# Antibody Fv variants against FabZ

The target is 3-hydroxyacyl-[acyl-carrier-protein] dehydratase FabZ from Caldanaerobacter subterraneus subsp. tengcongensis.

Target sequence: MENKDIRKILPHRYPFLLVDRIIELEEGKRAVGIKNVTSNEPFFQGHFPDNPIMPGVLIVEALAQVAGIAVMNVEEFKGKLGLFAGIDKCRFKKVVRPGDQLILEVSIDSIRMGLVKAKGVAKVGEEIAATAELMFVMAEE

Starting heavy (HC) and light (LC) chains, each numbered sequentially: VH: QVQLVQSGAEVKKPGASVKVSCKAFGYISINSYIHWVRQAPGQGLEWVGWIYPKDGETNYAQKFQGRVTMTRDTSISTAYMELSRLRSDDTAVYYCARQLSSDIVSSIWGQGTMVTVSS VL: DIQMTQSPSSVSASVGDRVTIACRASESIMSVYNWYQQRPGKAPQLLIYAATYLKSGVPSRFSGSGSGTDFTLTINSLQPEDFATYYCQQINDLSVTFGGGTKLEIK

Backbone model:
Amino acid sequence: MENKDIRKILPHRYPFLLVDRIIELEEGKRAVGIKNVTSNEPFFQGHFPDNPIMPGVLIVEALAQVAGIAVMNVEEFKGKLGLFAGIDKCRFKKVVRPGDQLILEVSIDSIRMGLVKAKGVAKVGEEIAATAELMFVMAEE
Amino acid sequence: QVQLVQSGAEVKKPGASVKVSCKAFGYISINSYIHWVRQAPGQGLEWVGWIYPKDGETNYAQKFQGRVTMTRDTSISTAYMELSRLRSDDTAVYYCARQLSSDIVSSIWGQGTMVTVSS
Amino acid sequence: DIQMTQSPSSVSASVGDRVTIACRASESIMSVYNWYQQRPGKAPQLLIYAATYLKSGVPSRFSGSGSGTDFTLTINSLQPEDFATYYCQQINDLSVTFGGGTKLEIK
Repeated sequence: MENKDIRKILPHRYPFLLVDRIIELEEGKRAVGIKNVTSNEPFFQGHFPDNPIMPGVLIVEALAQVAGIAVMNVEEFKGKLGLFAGIDKCRFKKVVRPGDQLILEVSIDSIRMGLVKAKGVAKVGEEIAATAELMFVMAEE
Repeated sequence: QVQLVQSGAEVKKPGASVKVSCKAFGYISINSYIHWVRQAPGQGLEWVGWIYPKDGETNYAQKFQGRVTMTRDTSISTAYMELSRLRSDDTAVYYCARQLSSDIVSSIWGQGTMVTVSS
Repeated sequence: DIQMTQSPSSVSASVGDRVTIACRASESIMSVYNWYQQRPGKAPQLLIYAATYLKSGVPSRFSGSGSGTDFTLTINSLQPEDFATYYCQQINDLSVTFGGGTKLEIK
């Protein structure tokens, strides 16, 4: 699934659309995405001027966008707005810098009553950079 | 234009059972939960449970386990709640409410059914 | 099962007053919180979902806040139509729990 296809599913756009590609997708169950972290990212202007580090919260946002792709392909959720309701058990284990490629693995634990529970793992190579449990509410717009 | 219409008021004796119906009119998604919520006179809201009519799955509040049964008949767009071994503190208005499986909230409520349990 | 404690159980206030209603859950793991208004003789109506989001058509004088186990509903500049009973609600992917309610009466 290429970036142009992701744009058909997610409403996010530059500079907030973080996911470059989806390489695995099982609708409502699982997705794996890619984010290439480049020197041109707008957040490196402020984070930090002499020490570029991808903000940990944006790694979690990227995991959430992959989760959104897994859920938004389910017929009953098409066109719904997904809003963060919670982030639990979040750990950051490796600093992510320009030149890194993030592999964003997301599994969906449940989708019920407008509530989505998911687990995310972000990796650089074989090493875990971040883990989190994610919760979204789905609402009409 | 979705509307939930419930069966009429009932008077029961302690130990009896009551079965309340909730019929959906208008366009209704098959991906909907039907909740049952009761309210004793002058009291707050109490969740009884839900049924997912598509597959008949149910989940009941612990207080009602073993006394409540929720069912549906999808051919007539109707959900049912049956409460057995009634006692006086089961006297309440019983509401059904529809929640889309893709929406965090119940947005459509029935008019309520008064169930009175008295000797 | 989750326990929801709502306070106060009743409050008397005048038109134009600011009113705050509190709700506390015994647990908050992977749950969301909504607020409902119930006018006498009517079914409850949603005001706020997921702690802070106003339902479409709800006046901006209503606001919700909180996180974890502690949540509040605030009504700024109370209007005559706001005299009703208010309930908080917790949802997880299996079950629903309501708070005991707060009756808001005109002074």

All structures and binding outcomes here are computed, not measured.

## HC H35Y/HC E57D/LC D93E

In terms of predicted binding, HC H35Y/HC E57D/LC D93E is probably a step backward, so the start remains the parent sequence. Both acidic swaps keep their salt bridges, HC D57 to target R112 and LC E93 to target K117, and HC Y35 meets target M113 more fully than histidine does. However, HC Q99 loses its hydrogen bond to the M113 backbone and HC W50 leaves that residue. Crowding is plausible, though no single change can be blamed.

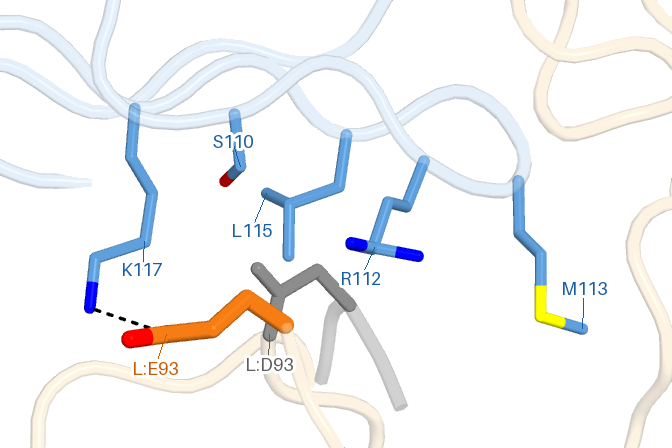
LC D93E, with the old side chain gray, the new one orange, and target residues including R112 and K117 blue. In every panel, a dashed line is a polar contact in that particular model; the text goes by what most predictions agree on, which may be fewer bonds.

## HC W50V

Modelling HC W50V shows it hurting binding, and it is dropped. Valine in CDR-H2 still reaches target M113, but contacts shift in CDR-H3, where HC I104 loses its backbone hydrogen bond to target M138. The broad indole may help seat the antibody in a way a small aliphatic group cannot.

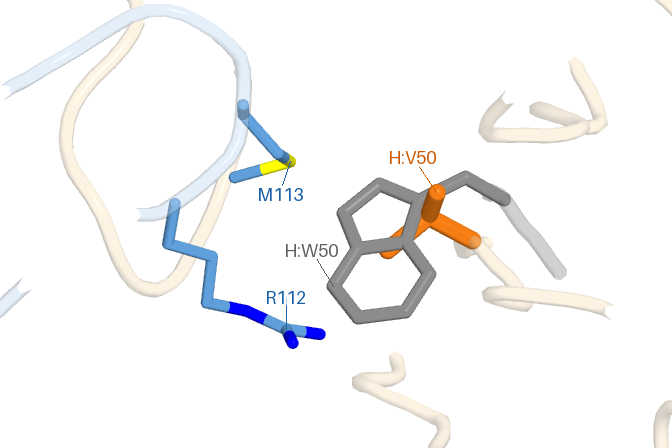
HC W50V beside target R112 and M113.

## LC N92Y

When LC N92Y is introduced, the predicted complex is about as tight as before, and the parent sequence stays. This CDR-L3 position goes from no lasting contact to resting against target M135 and hydrogen-bonding through its backbone to target R112 and K117. Losses elsewhere, including the HC E57 salt bridge to R112, may cancel those gains.

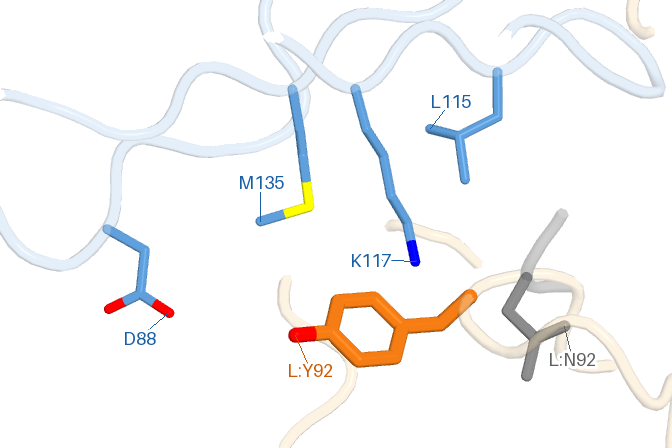
LC N92Y with target D88, L115, K117 and M135.

## HC S101R

The affinity prediction for HC S101R is a large improvement, and this mutant becomes the parent sequence. Serine in CDR-H3 hydrogen-bonds to target E76. Arginine forms a salt bridge there instead, lies along E76 and target I111, and keeps the backbone hydrogen bond to target G114. It likely suits the site because its charged tip meets an acid while its long stem covers a hydrophobic neighbour.

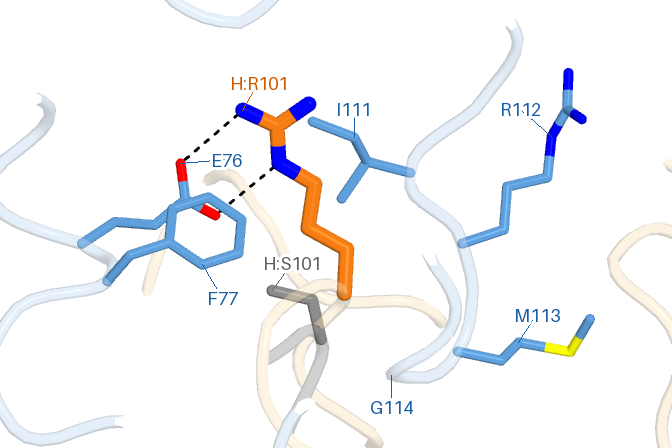
HC S101R with target E76, I111 and G114.

## LC I91M

For predicted binding, LC I91M is neither a gain nor a loss, and it is not kept. Isoleucine in CDR-L3 contacts target L115, while the more flexible methionine spans both L115 and target M113. LC V32 loses contact with target V137, so this may just exchange one hydrophobic contact for another.

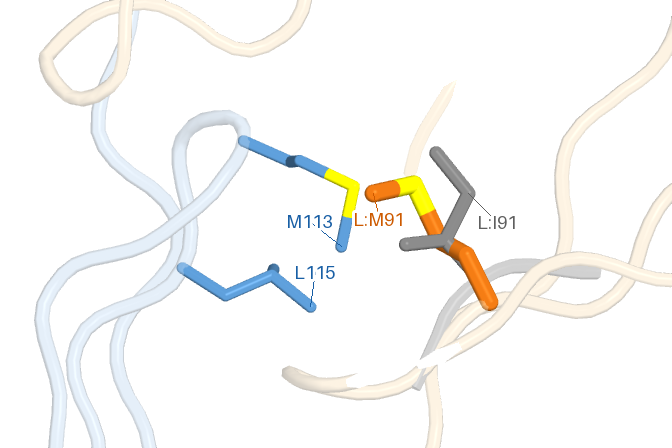
LC I91M beside target M113 and L115.

## HC R101N

Evaluated computationally, HC R101N hurts binding slightly, so arginine stays. Asparagine retains the target I111 contact and the backbone bond to target G114, and adds a hydrogen bond to the target M113 backbone. At target E76, though, it offers only a neutral hydrogen bond. Losing the charge pair while keeping much else would explain the small cost.

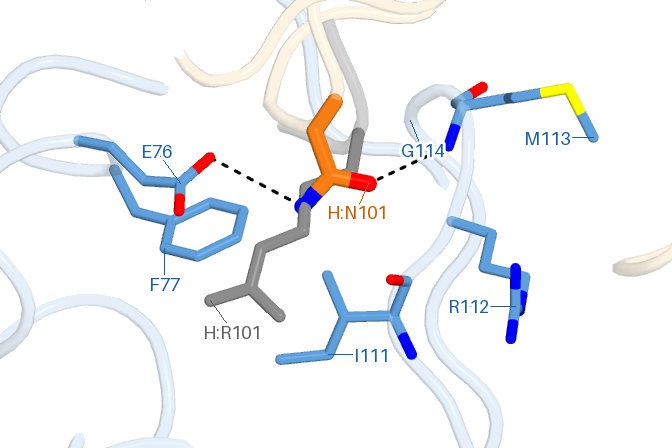
HC R101N with target E76, I111, M113 and G114.

## HC N31D/HC L100S/LC I91R

With HC N31D/HC L100S/LC I91R, the modelled complex is weaker, and the mutant is set aside. HC D31 in CDR-H1 replaces a hydrogen bond to target E76 with a nearby like charge. LC R91 gives up target L115 to contact target M113 and bond to its backbone, bringing a charge to a hydrophobic patch. HC position 100 only grazes the target either way. Any of these changes could contribute.

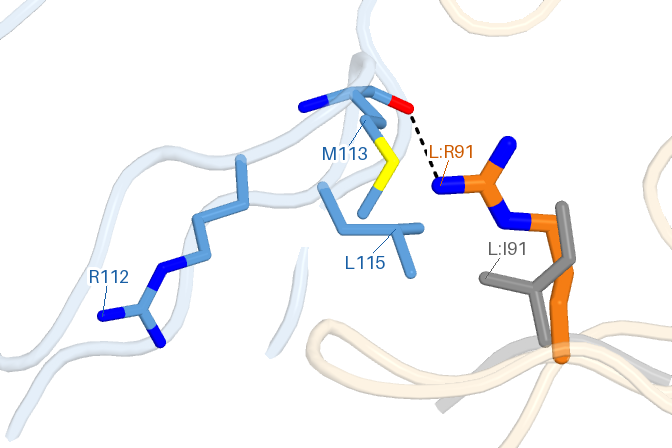
LC I91R with target R112, M113 and L115.

## LC Y53I/N92W/D93V

Predicted affinity for LC Y53I/N92W/D93V declines from the parent sequence, which is retained. LC I53 in CDR-L2 largely loses tyrosine's contact with target L83, while LC W92 gains contact with target K117 and M135. LC V93 cannot reproduce aspartate's salt bridge to K117 and also loses the hydrogen bond to target S110. Removing an acid beside basic residues is a reasonable suspect, but it is not tested alone.

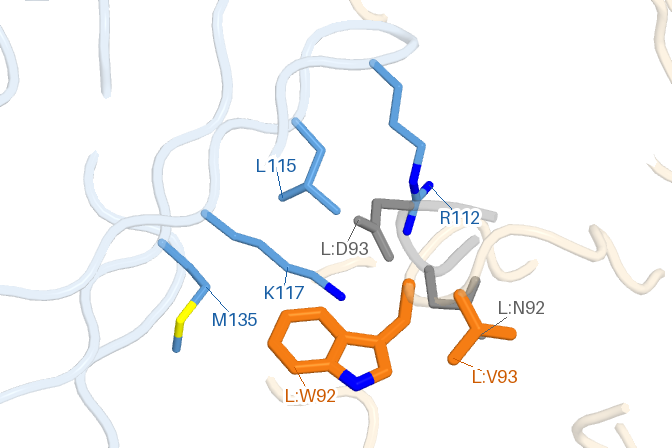
LC D93V and N92W near target R112, L115, K117 and M135, with the old binder overlaid on the new pose.

## HC V105T/LC Y53N/LC I91M

In terms of computed binding, HC V105T/LC Y53N/LC I91M improves on the parent sequence, and all three changes carry forward. LC M91 again adds target M113 to its L115 contact. HC T105 now brushes target A139 and E140, while LC N53 mostly withdraws from target L83. Elsewhere, HC Y33 gains M113 and LC Y49 gains target V137. Since LC I91M alone is neutral, the benefit seems to need at least one of the other changes.

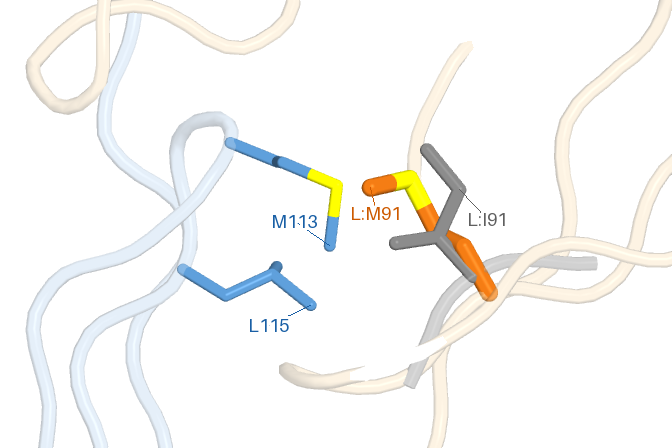
LC I91M with target M113 and L115.

## HC I28T

HC I28T neither helps nor hurts predicted binding and is not adopted. Neither isoleucine nor threonine holds a contact with the target from this CDR-H1 position, which fits the lack of effect.

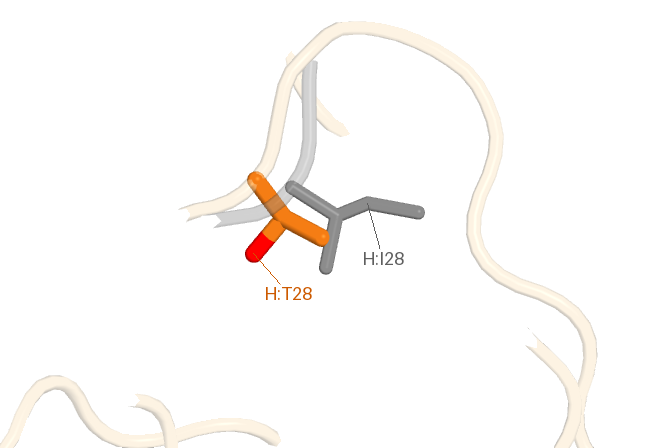
HC I28T, with no target residue close enough to draw.

## HC S107I

When HC S107I is introduced, the predicted complex is slightly tighter, and the change joins the parent sequence. Neither residue makes a persistent target contact from this part of CDR-H3, and HC D103 loses some contact with target K80. The contacts do not explain the gain.

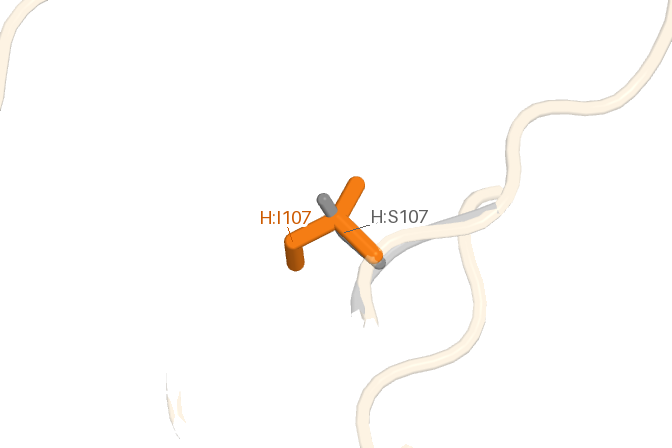
HC S107I, with no target residue near enough to show.

## HC R101Y/LC N92M/LC D93Q

Expected affinity falls with HC R101Y/LC N92M/LC D93Q, so the parent sequence stands. HC Y101 lies against target F77 and I111 but gives up the salt bridge to target E76. LC Q93 loses aspartate's salt bridge, which in this parent goes to target R112, and HC E57 loses its own to that arginine. LC M92 picks up target M135. The new nonpolar contacts apparently fail to repay the lost charge pairs, though the changes cannot be separated.

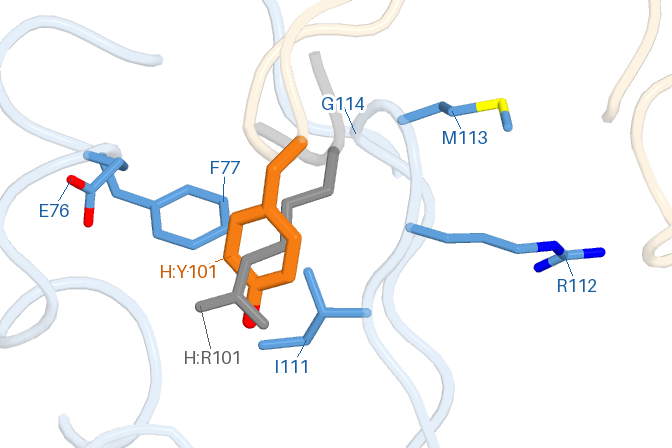
HC R101Y with target E76, F77 and I111.

## HC N31D

For modelled binding, HC N31D is about level with the parent sequence and is left out. Aspartate stays against target E76 but trades a hydrogen bond for a like charge, at no evident cost. This hints that the earlier decline with HC N31D/HC L100S/LC I91R owes more to the other changes, although the parent sequence differs.

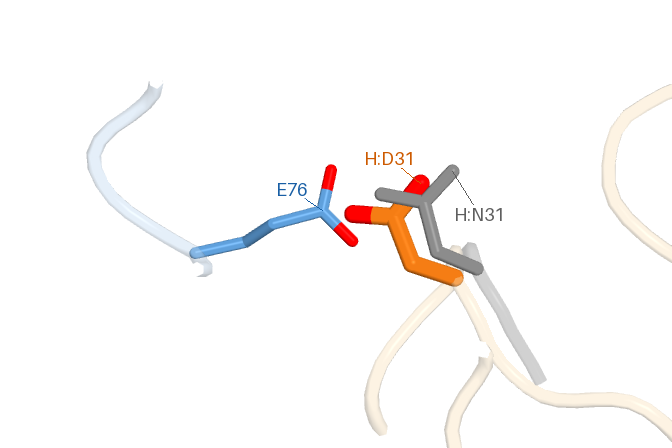
HC N31D beside target E76.

## HC L100D

On evaluation, HC L100D slightly hurts predicted binding, and leucine stays. Leucine only skims target M113 and G114. With aspartate, the backbone hydrogen-bonds to G114, but neighbouring HC Q99 loses its bond to the M113 backbone. This position may matter mainly through the shape of CDR-H3.

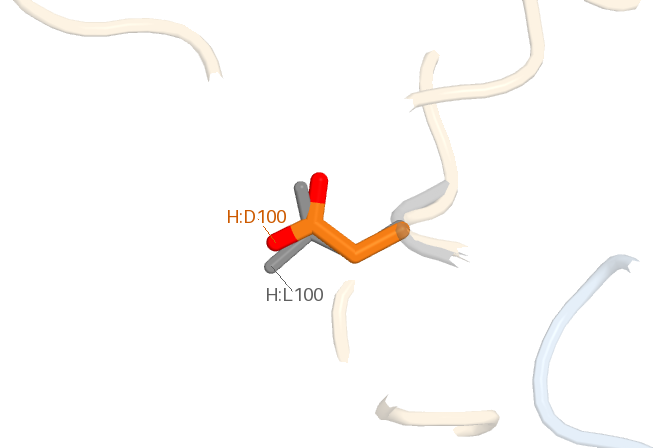
HC L100D, with no target residue within drawing range.

## HC S102M

With HC S102M in place, the complex is predicted to be about as tight, and serine is retained. Serine contacts target F77, whereas methionine also reaches target V71, V74, E76 and I111. The cost of ordering a flexible side chain, or contacts lost at HC I104 and LC M30, may offset the wider coverage.

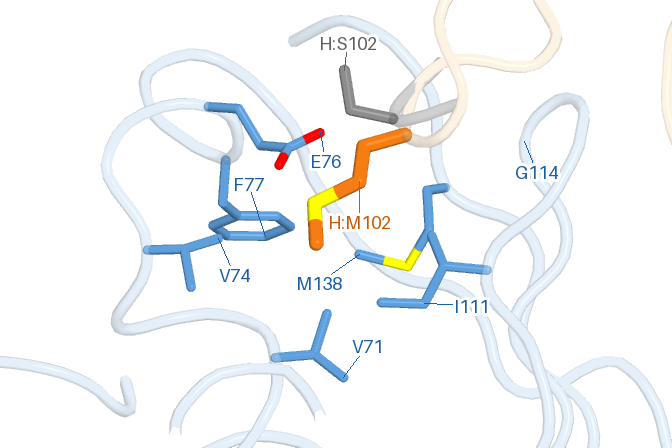
HC S102M with target V71, V74, E76, F77 and I111.

## The resulting design and what FabZ wants

The best design carries HC S101R/V105T/S107I and LC Y53N/I91M. It is predicted to bind far better than the start, with a confidently modelled interface.

Final sequence: VH: QVQLVQSGAEVKKPGASVKVSCKAFGYISINSYIHWVRQAPGQGLEWVGWIYPKDGETNYAQKFQGRVTMTRDTSISTAYMELSRLRSDDTAVYYCARQLRSDITSIIWGQGTMVTVSS VL: DIQMTQSPSSVSASVGDRVTIACRASESIMSVYNWYQQRPGKAPQLLIYAATNLKSGVPSRFSGSGSGTDFTLTINSLQPEDFATYYCQQMNDLSVTFGGGTKLEIK

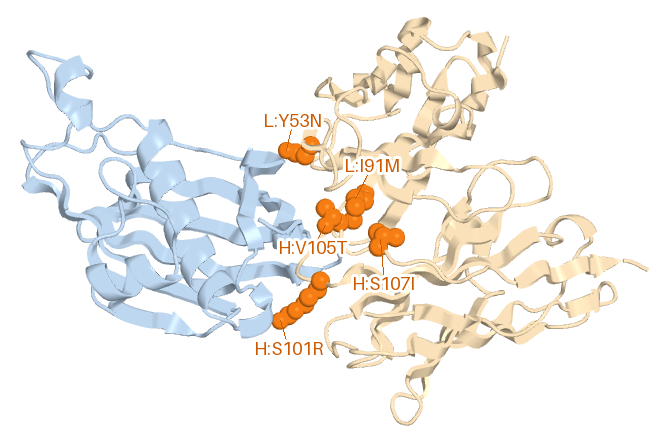
The whole final complex, with the target pale blue, the binder pale orange and side chains that differ from the start as orange spheres.

Most clearly, the predictions favor arginine at HC 101, pairing with target E76 and covering target I111. Asparagine is a slightly poorer substitute, and serine a much poorer one. They also appear to favor aspartate at LC 93, facing target R112 and K117, although that evidence comes only from combined changes. HC E57 supplies another acid beside R112.

The hydrophobic part of the site is met by aromatic and aliphatic side chains. HC Y33, HC H35, HC W50 and LC M91 surround target M113, while HC I104 and LC M30, V32, Y49 and A50 cover the target strands around L115, M135 and V137. CDR-H3 also grips the target backbone through HC Q99, R101 and I104, and losing the Q99 bond repeatedly accompanies poorer predictions.

The predictions argue against shrinking HC W50 to valine or removing several charge pairs together, and more mildly against an acid at HC 100. Extra contact alone, as with LC N92Y or HC S102M, brings no predicted gain.